The target is the ribonuclease VapC from Actinomycetota.

Target sequence: MTIVLDSWAVLRYLENTEPAATLVADLLDDDRPLMSWINLGEVHYVVRRAHGEDDAMETVRDLRDLIDVRLPDERLVLDAARLKADHPMAYADAFGAALAVAEHATLWTGDPELLVDGSLWRWQDLRHQS

Starting antibody Fv, numbered sequentially along each chain: VH: QVQLVQSGAEVKKPGASVKVSCKASGYTHKLYKIHWVRQAPGQGLEWIGYIRILNGDTYYNQKFKNRVTMTRDTSTSTAYMELSRLRSEDTAVYYCARYLWHIGGGPYTPFIWGQGTTLTVSS VL: DIQMTQSPSSLSASVGDRVTITCKASQSLILSEYNLLNWYQQKPGKAPKLLIYAASNLQSGVPSRFSGSGSGTDFTLTISPVQAEDFATYYCQQSNSYPLTFGAGTKLELK

Predicted starting complex, target first:
């Protein structure tokens, strides 16, 4: 099963916030999930604001060793824009969802904007153990 | 929950080396740094450097650059700090520490600390 | 390197007093609007314990009698009212740039 992580999931992993931290840690031990570069960019600026540029770049490099980070092409950008237009979510969130659709994958997140019943993207809510 | 447990006290002669260990428990991931800080008797805290656990990258305070080596073992979540060519002024308590970090509310870089390892360097 | 000047080096107080400890950085500690200055308490034979992070944020589990304030280069730790368990040494620490640096410490003693 293919899994996409968003910035919410990765930040909980880095902060060691349960239950998401254990769920993501177990995934990264056994697999190499997908993530959009747009969402890794969000991780960068959150870490930069808290710990500075050197720590942010070190974190990005480390995550790229564990995660298959994908740069969106034109088609994916427009797919994300359509999701943004149709749902009340941040544009960056729409890239995680669009990647999950394109890869026939499940988006792992705890962001309420992405936990939409009947959505085009499959999702797993990391706020609760399954 | 998160705990850093260090190796026991050491007594060394000048010119020798010491290797101190720091085992992390309660962590669910490998993306963290272990910092080392020392405190000479009756004195303040002095930062030595850090090691990244995932890949072993290090950053040393220039004061220690030619005498300190930090390593780690990811399978045991253990960091090591080795100090060589010991002098009497290296007598201190050596702490490992990790940043406590959370999302929201703005940036912060506070340490949580190991219990300390006492090093005595005397002839 | 950022120098951290802490004052006073020691002070005496009684239980119930209000005490103020200051910390001055040789350069601004602001990153993106946030002040990267922490306060630690250390009791003899123990590791430092975090009290305040990012200048003014109280760490979970730390009593509300501890508070931090200040911005840029000038920071203050306030303890009010002082309790018996508060007699210890206090350190400020900047995390704005490497090498990380600490104040020399302020020893709070029972009068």
């Amino acid at each position: 099963m293919t899994i996409v992580l968003d910035s919410w999931a990765v930040l909980r992993y880095l902060e060691n916030t349960e239950p998401a931290a254990t769920l993501v840690a177990d995934l990264l031990d056994d697999d190499r999930p997908l993530m959009s570069w747009i969402n890794l960019g969000e991780v960068h600026y959150v870490v930069r604001r808290a710990h500075g540029e050197d720590d942010a770049m070190e974190t990005v490099r480390d995550l790229r060793d564990l995660i298959d980070v994908r740069l969106p092409d034109e088609r994916l950008v427009l797919d994300a824009a359509r999701l943004k237009a149709d749902h009340p979510m941040a544009y960056a969130d729409a890239f995680g969802a669009a990647l999950a659709v394109a890869e026939h994958a499940t988006l792992w997140t705890g962001d309420p904007e992405l936990l939409v019943d009947g959505s085009l993207w499959r999702w797993q809510d990391l706020r609760h153990q399954s | 929950q998160v705990q850093l447990v260090q190796s026991g006290a050491e007594v060394k002669k000048p010119g020798a080396s010491v290797k101190v260990s720091c085992k992390a428990s309660g962590y669910t991931h490998k993306l963290y740094k272990i910092h080392w800080v020392r405190q000479a008797p009756g004195q303040g805290l002095e930062w030595i450097g850090y090691i990244r656990i995932l890949n072993g990258d290090t950053y040393y305070n220039q004061k220690f650059k030619n005498r300190v080596t930090m390593t780690r073992d990811t399978s045991t979540s253990t960091a090591y700090m080795e100090l060589s060519r010991l002098r009497s002024e290296d007598t201190a308590v050596y702490y490992c520490a990790r940043y406590l970090w959370h999302i929201g509310g703005g940036p912060y870089t506070p340490f949580i600390w190991g219990q300390g390892t006492t090093l005595t360097v005397s002839s | 390197d950022i120098q951290m000047t802490q004052s006073p080096s020691s002070l005496s107080a009684s239980v119930g007093d209000r005490v103020t400890i200051t910390c001055k950085a040789s350069q601004s500690l602001i990153l993106s609007e946030y002040n990267l200055l922490n306060w630690y308490q250390q009791k003899p034979g123990k590791a430092p314990k975090l009290l305040i992070y990012a200048a003014s944020n109280l760490q979970s589990g730390v009593p509300s009698r501890f508070s931090g304030s200040g911005s840029g280069t000038d920071f203050t730790l306030t303890i009010s009212p002082v309790q018996a368990e508060d007699f210890a040494t206090y350190y400020c620490q900047q995390s704005n740039s490497y090498p990380l640096t600490f104040g020399a410490g302020t020893k709070l003693e029972l009068k």

Every structure and effect on binding here is a computer prediction, not a measurement.

Round 1 makes the swap VH N55S in CDR-H2, where the asparagine only grazes target D62. Predicted affinity rises, and this variant becomes the parent, the running best on which further swaps are made. Serine is just as marginal a contact, but VH R52 gains a salt bridge to target E58 and VL L31 meets target H51. The smaller residue may let its neighbours settle.

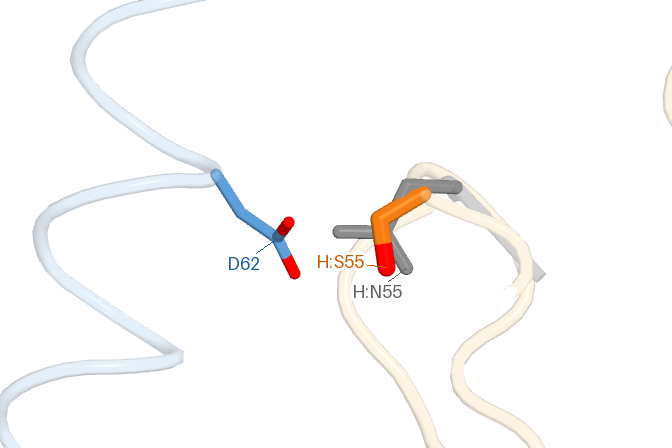
VH N55S beside target D62, with the old side chain gray, the new one orange and the target blue. The close-ups each come from a single predicted structure, whose polar contacts are dashed; only those that persist from model to model count as bonds in the text.

Round 2 tries VH R52H, replacing a CDR-H2 arginine that forms salt bridges with target E58 and D62. The variant ranks lower. Histidine rests against E58 and hydrogen-bonds to D62, but the bridges disappear, as does the bond from VH Y50 to E58. A short, mostly neutral ring probably serves this acidic patch poorly.

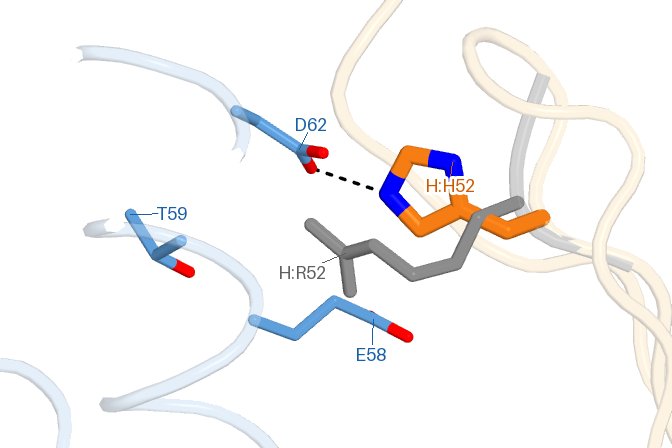
VH R52H with target E58, T59 and D62.

In round 3, VH Y108T replaces a CDR-H3 tyrosine that brushes target H51. Predicted affinity holds level, and the parent stays. Threonine finds no steady partner, while VH I103 picks up target V46. The ring seems to contribute little in this parent.

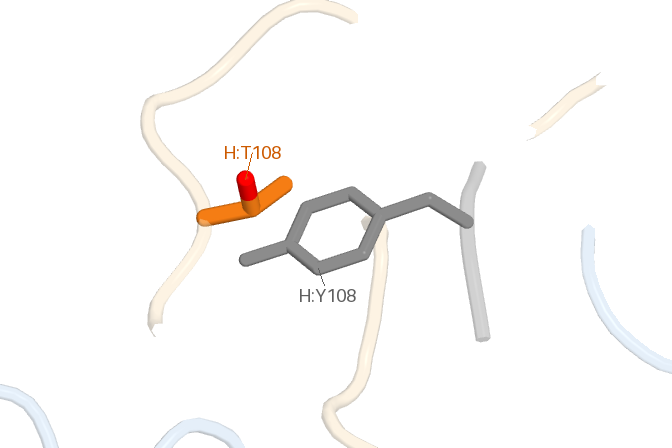
VH Y108T, with the old binder overlaid on the new pose and no target residue near enough to draw.

Round 4 brings VH L31I to CDR-H1, where leucine lies against target Y13, L14, D62 and L63. The result is a large predicted gain and a new parent. Isoleucine keeps those contacts and adds target L66. VH K30 also reaches L66, and the backbones of VH K30 and H102 bond to target Y13 and H51 respectively, although VH T28 loses a bond to target N16 and VH K33 its bridge to target E58. Branching nearer the backbone likely fits this largely hydrophobic surface between helices better.

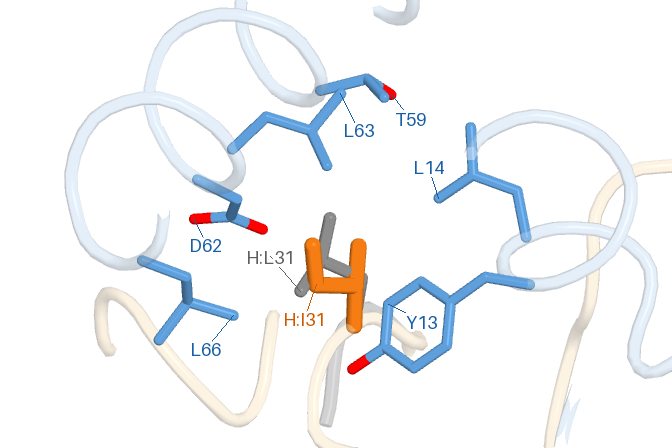
VH L31I among target Y13, L14, D62, L63 and L66.

Round 5 combines VH Y99T + VH Y108K + VL L36Q. In CDR-H3, Y99 hydrogen-bonds to target H51 and Y108 now skims target E15; in CDR-L1, L36 skims target A50. Predicted affinity falls. Threonine loses the bond, lysine and glutamine make only glancing contact, and VL L31 leaves target R49 and A50. A looser hold on this helix end may be responsible, but no single swap can be blamed.

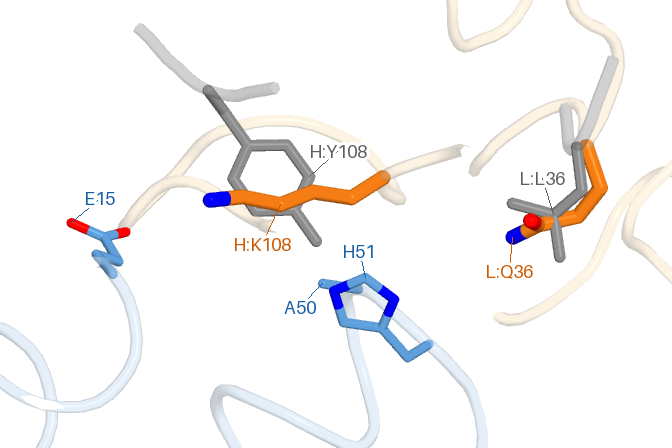
VH Y108K and VL L36Q near target E15, A50 and H51, with the old binder overlaid on the new pose.

Round 6 tests VH H102G, at a CDR-H3 residue whose backbone bonds to target H51. It ranks alongside the parent and is not kept. Glycine merely grazes target E15, and VH I103 leaves target L11 and V46, while VH W101 gains contact with E15. These changes may roughly cancel.

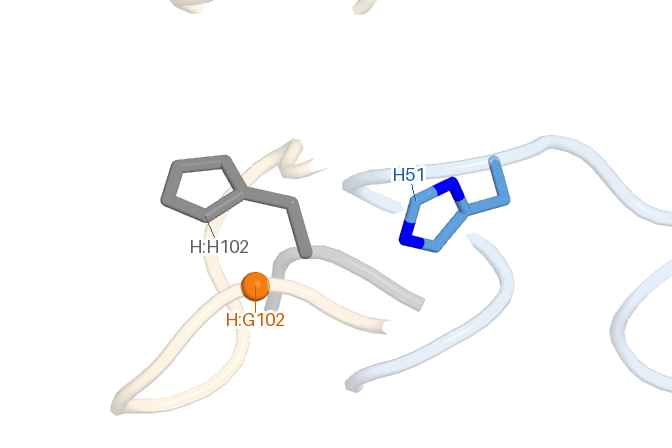
VH H102G beside target H51.

Round 7 pairs VH R52Y + VH H102G. The arginine bridges target E58 and D62 and bonds to target T59, while the histidine has its backbone bond to target H51. A large predicted loss follows. Tyrosine hydrogen-bonds to target D55 but cannot form salt bridges, and VH D57 now sits near the like charge of E58. Since the glycine alone is neutral, removing the positive charge is the likelier cause.

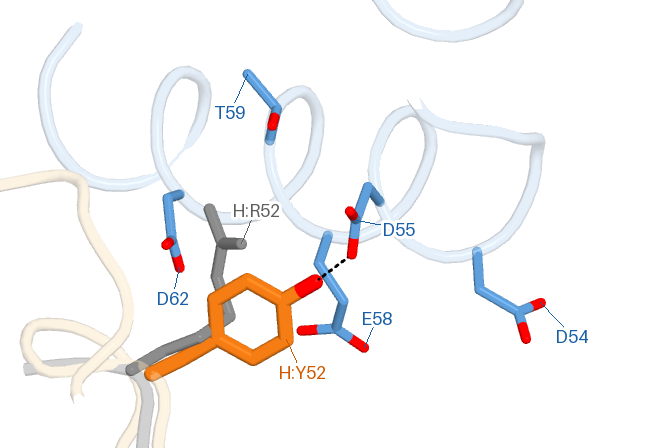
VH R52Y facing target D55, E58, T59 and D62.

Round 8 pairs VH H29N + VH H102G. H29, in CDR-H1, leans on target Y13 and bonds to its backbone; H102 again starts with its bond to target H51. The variant ranks higher, and both swaps enter the parent. Asparagine preserves the Y13 contacts as the pose shifts: VH K33 regains target E58 and VH Y27 meets target A25, while VH K30 and I103 give up contacts. Given round 6, the smaller polar residue at 29 probably drives the gain, perhaps helped by the glycine.

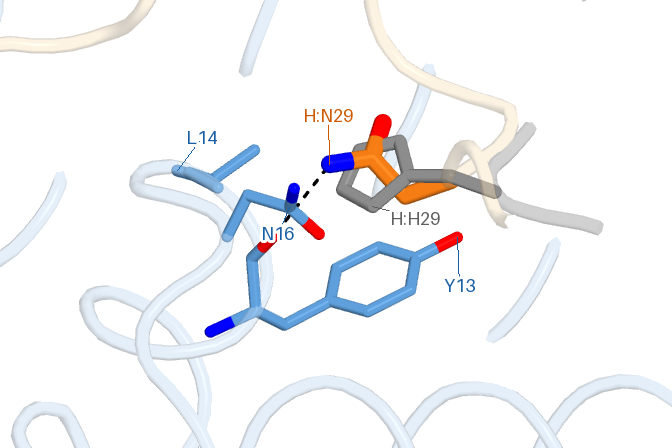
VH H29N with target Y13, L14 and N16.

Round 9 makes VH P107Y in CDR-H3, where proline lightly touches target A50 and H51. Predicted affinity falls. Tyrosine lies against target V46 and A50 and makes a backbone bond to H51, but VH G104 and G105 lose their backbone bonds to target E15. Proline may maintain a loop shape worth more than the added contacts.

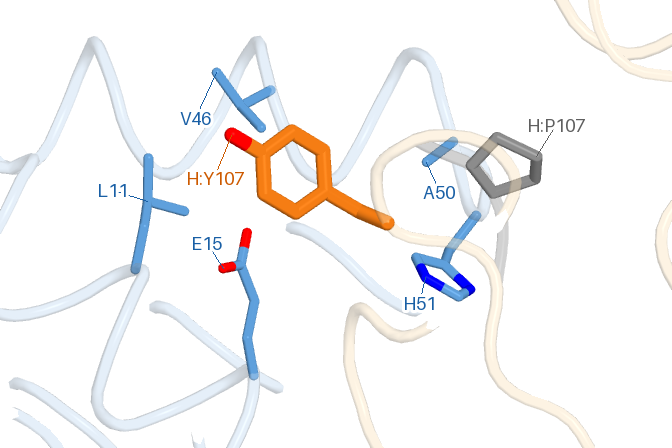
VH P107Y with target E15, V46, A50 and H51.

Round 10 tries VL N96R, at a CDR-L3 position with no lasting target contact. The ranking is essentially unchanged, so the parent stands. Arginine finds no partner either, presumably lying too far from the target's acids.

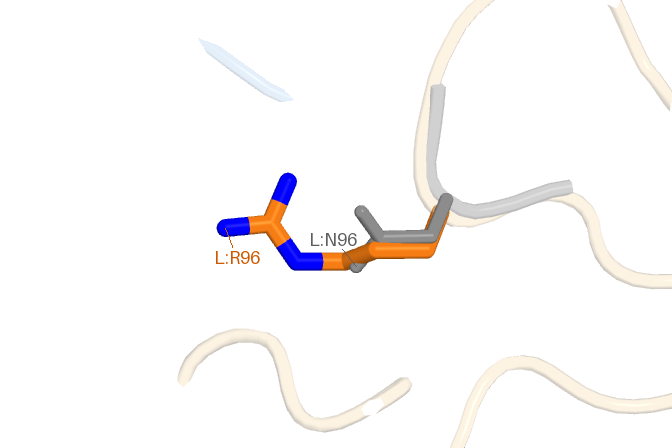
VL N96R, with no target residue near enough to draw.

In round 11, VH W101R replaces a CDR-H3 tryptophan that nestles against target L14, E15, V47 and H51 and bonds to the L14 backbone. Predicted affinity stays about level, and tryptophan is retained. Arginine bonds instead to target N16 and T17, and VH D57 gains a salt bridge to target R61. New polar contacts may offset the lost packing.

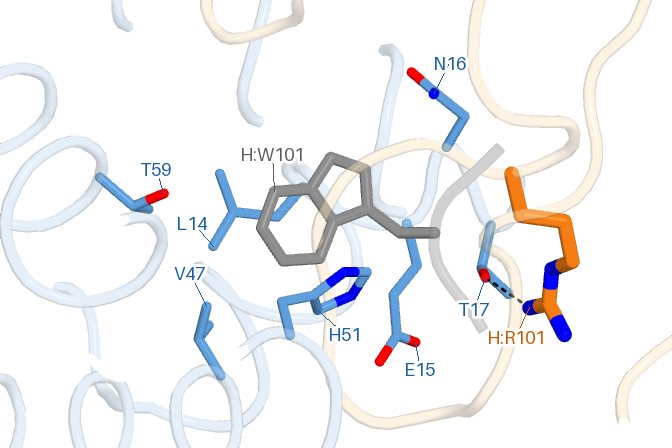
VH W101R among target L14, E15, N16, T17, V47 and H51.

Round 12 turns to CDR-L1 with VL L31Q, where leucine covers target R49 through G52. This gives a predicted loss. Glutamine makes only a hydrogen bond to the G52 backbone, and VL S32 loses its bond to the R49 backbone. This helix end appears to prefer broad nonpolar cover.

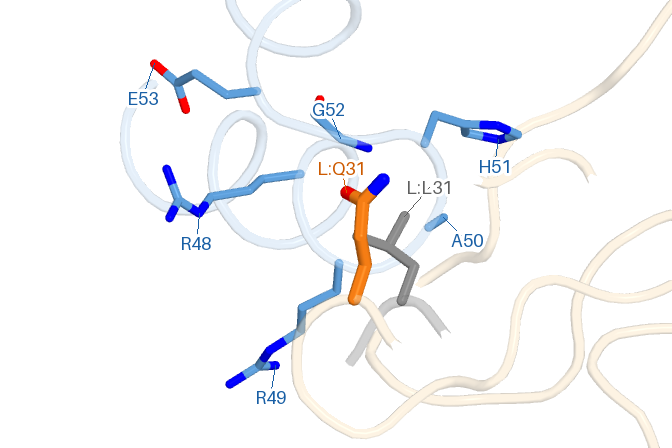
VL L31Q along target R48 through E53.

Round 13 tests VH R52K, again replacing the arginine that bridges target E58 and D62. The variant ranks lower. Lysine still touches E58 but bridges only D62. Charge alone seems insufficient, since arginine's broad guanidinium group can span neighbouring acids more readily than a compact amine.

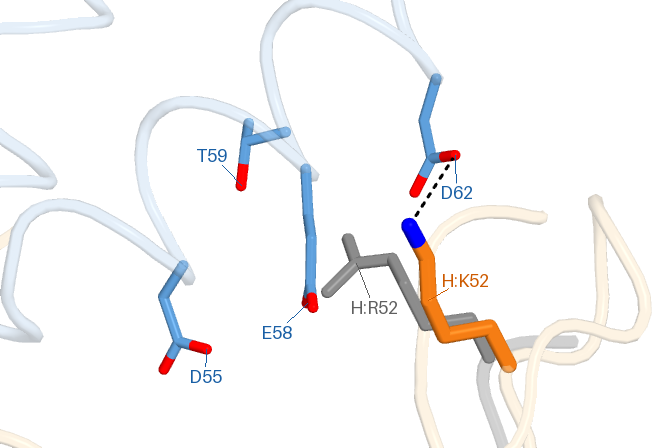
VH R52K facing target D55, E58, T59 and D62.

Round 14 alters CDR-H3 with VH I103P + VH G105H + VH P110G. I103 grazes target E15, the G105 backbone bonds to it, and P110 has no steady contact. Predicted affinity rises, and all three swaps carry forward. Histidine hydrogen-bonds to E15 and rests on target L11 and V46, while P103 and G110 have no steady partners. A polar ring plausibly suits this mixed surface, but the other swaps may reshape the loop, so the credit belongs to the set.

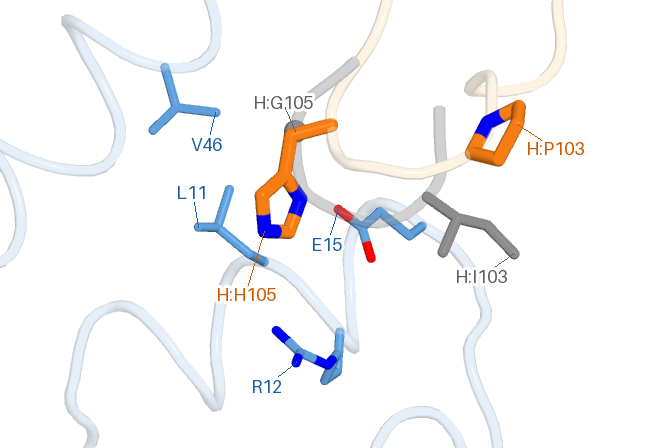
VH G105H and VH I103P with target L11, R12, E15 and V46.

Round 15 makes VH S55R, where serine just reaches target D62. There is no clear predicted change, and serine stays. Arginine stretches along target R61, D62 and D65 and bridges D65, but VH D57 ends up close to D62. That repulsion may cancel the new attraction.

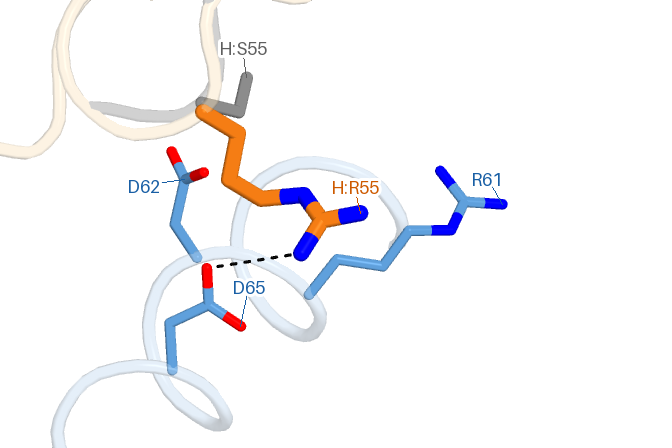
VH S55R with target R61, D62 and D65.

Round 16 tries VL Y34F, at a CDR-L1 tyrosine resting on target A50. The variant ranks about even and is set aside. Phenylalanine keeps the contact, suggesting that the hydroxyl is dispensable.

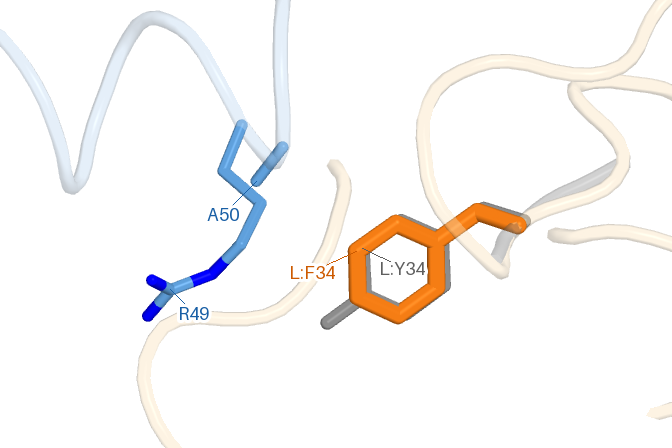
VL Y34F beside target R49 and A50.

Round 17 combines VH T28N + VH Y108P + VL L31Q. T28, in CDR-H1, bonds to target N16; Y108 now lies on target H51 and D55 and bonds to the latter; L31 covers target A50 through G52. The outcome is a predicted loss. Asparagine switches to target E18 and T22, proline touches A50 and H51 but abandons D55, and glutamine again bonds only to the G52 backbone. Round 12 makes the glutamine a suspect, though the effects are not separated here.

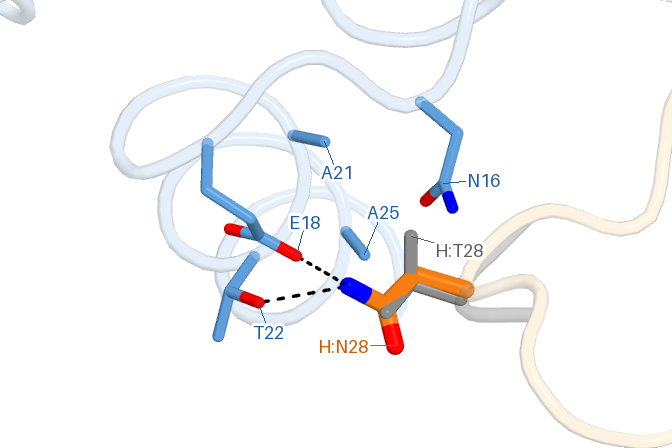
VH T28N with target N16, E18 and T22.

The best design is the parent from round 14, which ranks far above the start in predicted affinity. It carries VH H29N + L31I + N55S + H102G + I103P + G105H + P110G, with VL unchanged.

Its sequence: VH: QVQLVQSGAEVKKPGASVKVSCKASGYTNKIYKIHWVRQAPGQGLEWIGYIRILSGDTYYNQKFKNRVTMTRDTSTSTAYMELSRLRSEDTAVYYCARYLWGPGHGPYTGFIWGQGTTLTVSS VL: DIQMTQSPSSLSASVGDRVTITCKASQSLILSEYNLLNWYQQKPGKAPKLLIYAASNLQSGVPSRFSGSGSGTDFTLTISPVQAEDFATYYCQQSNSYPLTFGAGTKLELK

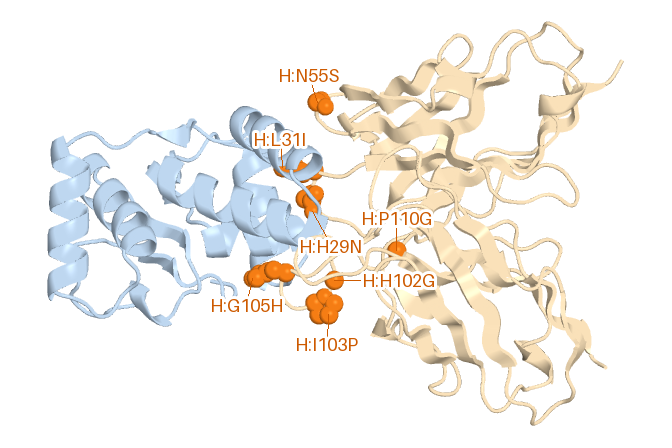
The whole final complex, with the target pale blue, the binder pale orange and side chains that differ from the start as orange spheres.

Against this target, the predictions favor isoleucine at VH 31 for the hydrophobic surface of target Y13, L14, L63 and L66, with a small hydrogen-bonding asparagine at VH 29. They favor arginine at VH 52 facing target D55, E58 and D62, supported by VH K33 and Y50, with serine sufficient at VH 55. In CDR-H3, the favored loop places the rings of VH W101, H105 and Y108 around target E15, V46 and H51, although 101 tolerates arginine and 108, in an earlier parent, threonine. At VL 31, they favor nonpolar leucine over the helix end at target A50 through G52.

The predictions argue against histidine, tyrosine or even lysine at VH 52, glutamine at VL 31, and a bulky tyrosine in place of VH P107. They also suggest judging any new contact together with what it disturbs, especially hydrogen bonds to target E15 and the distance between VH D57 and the target's acids.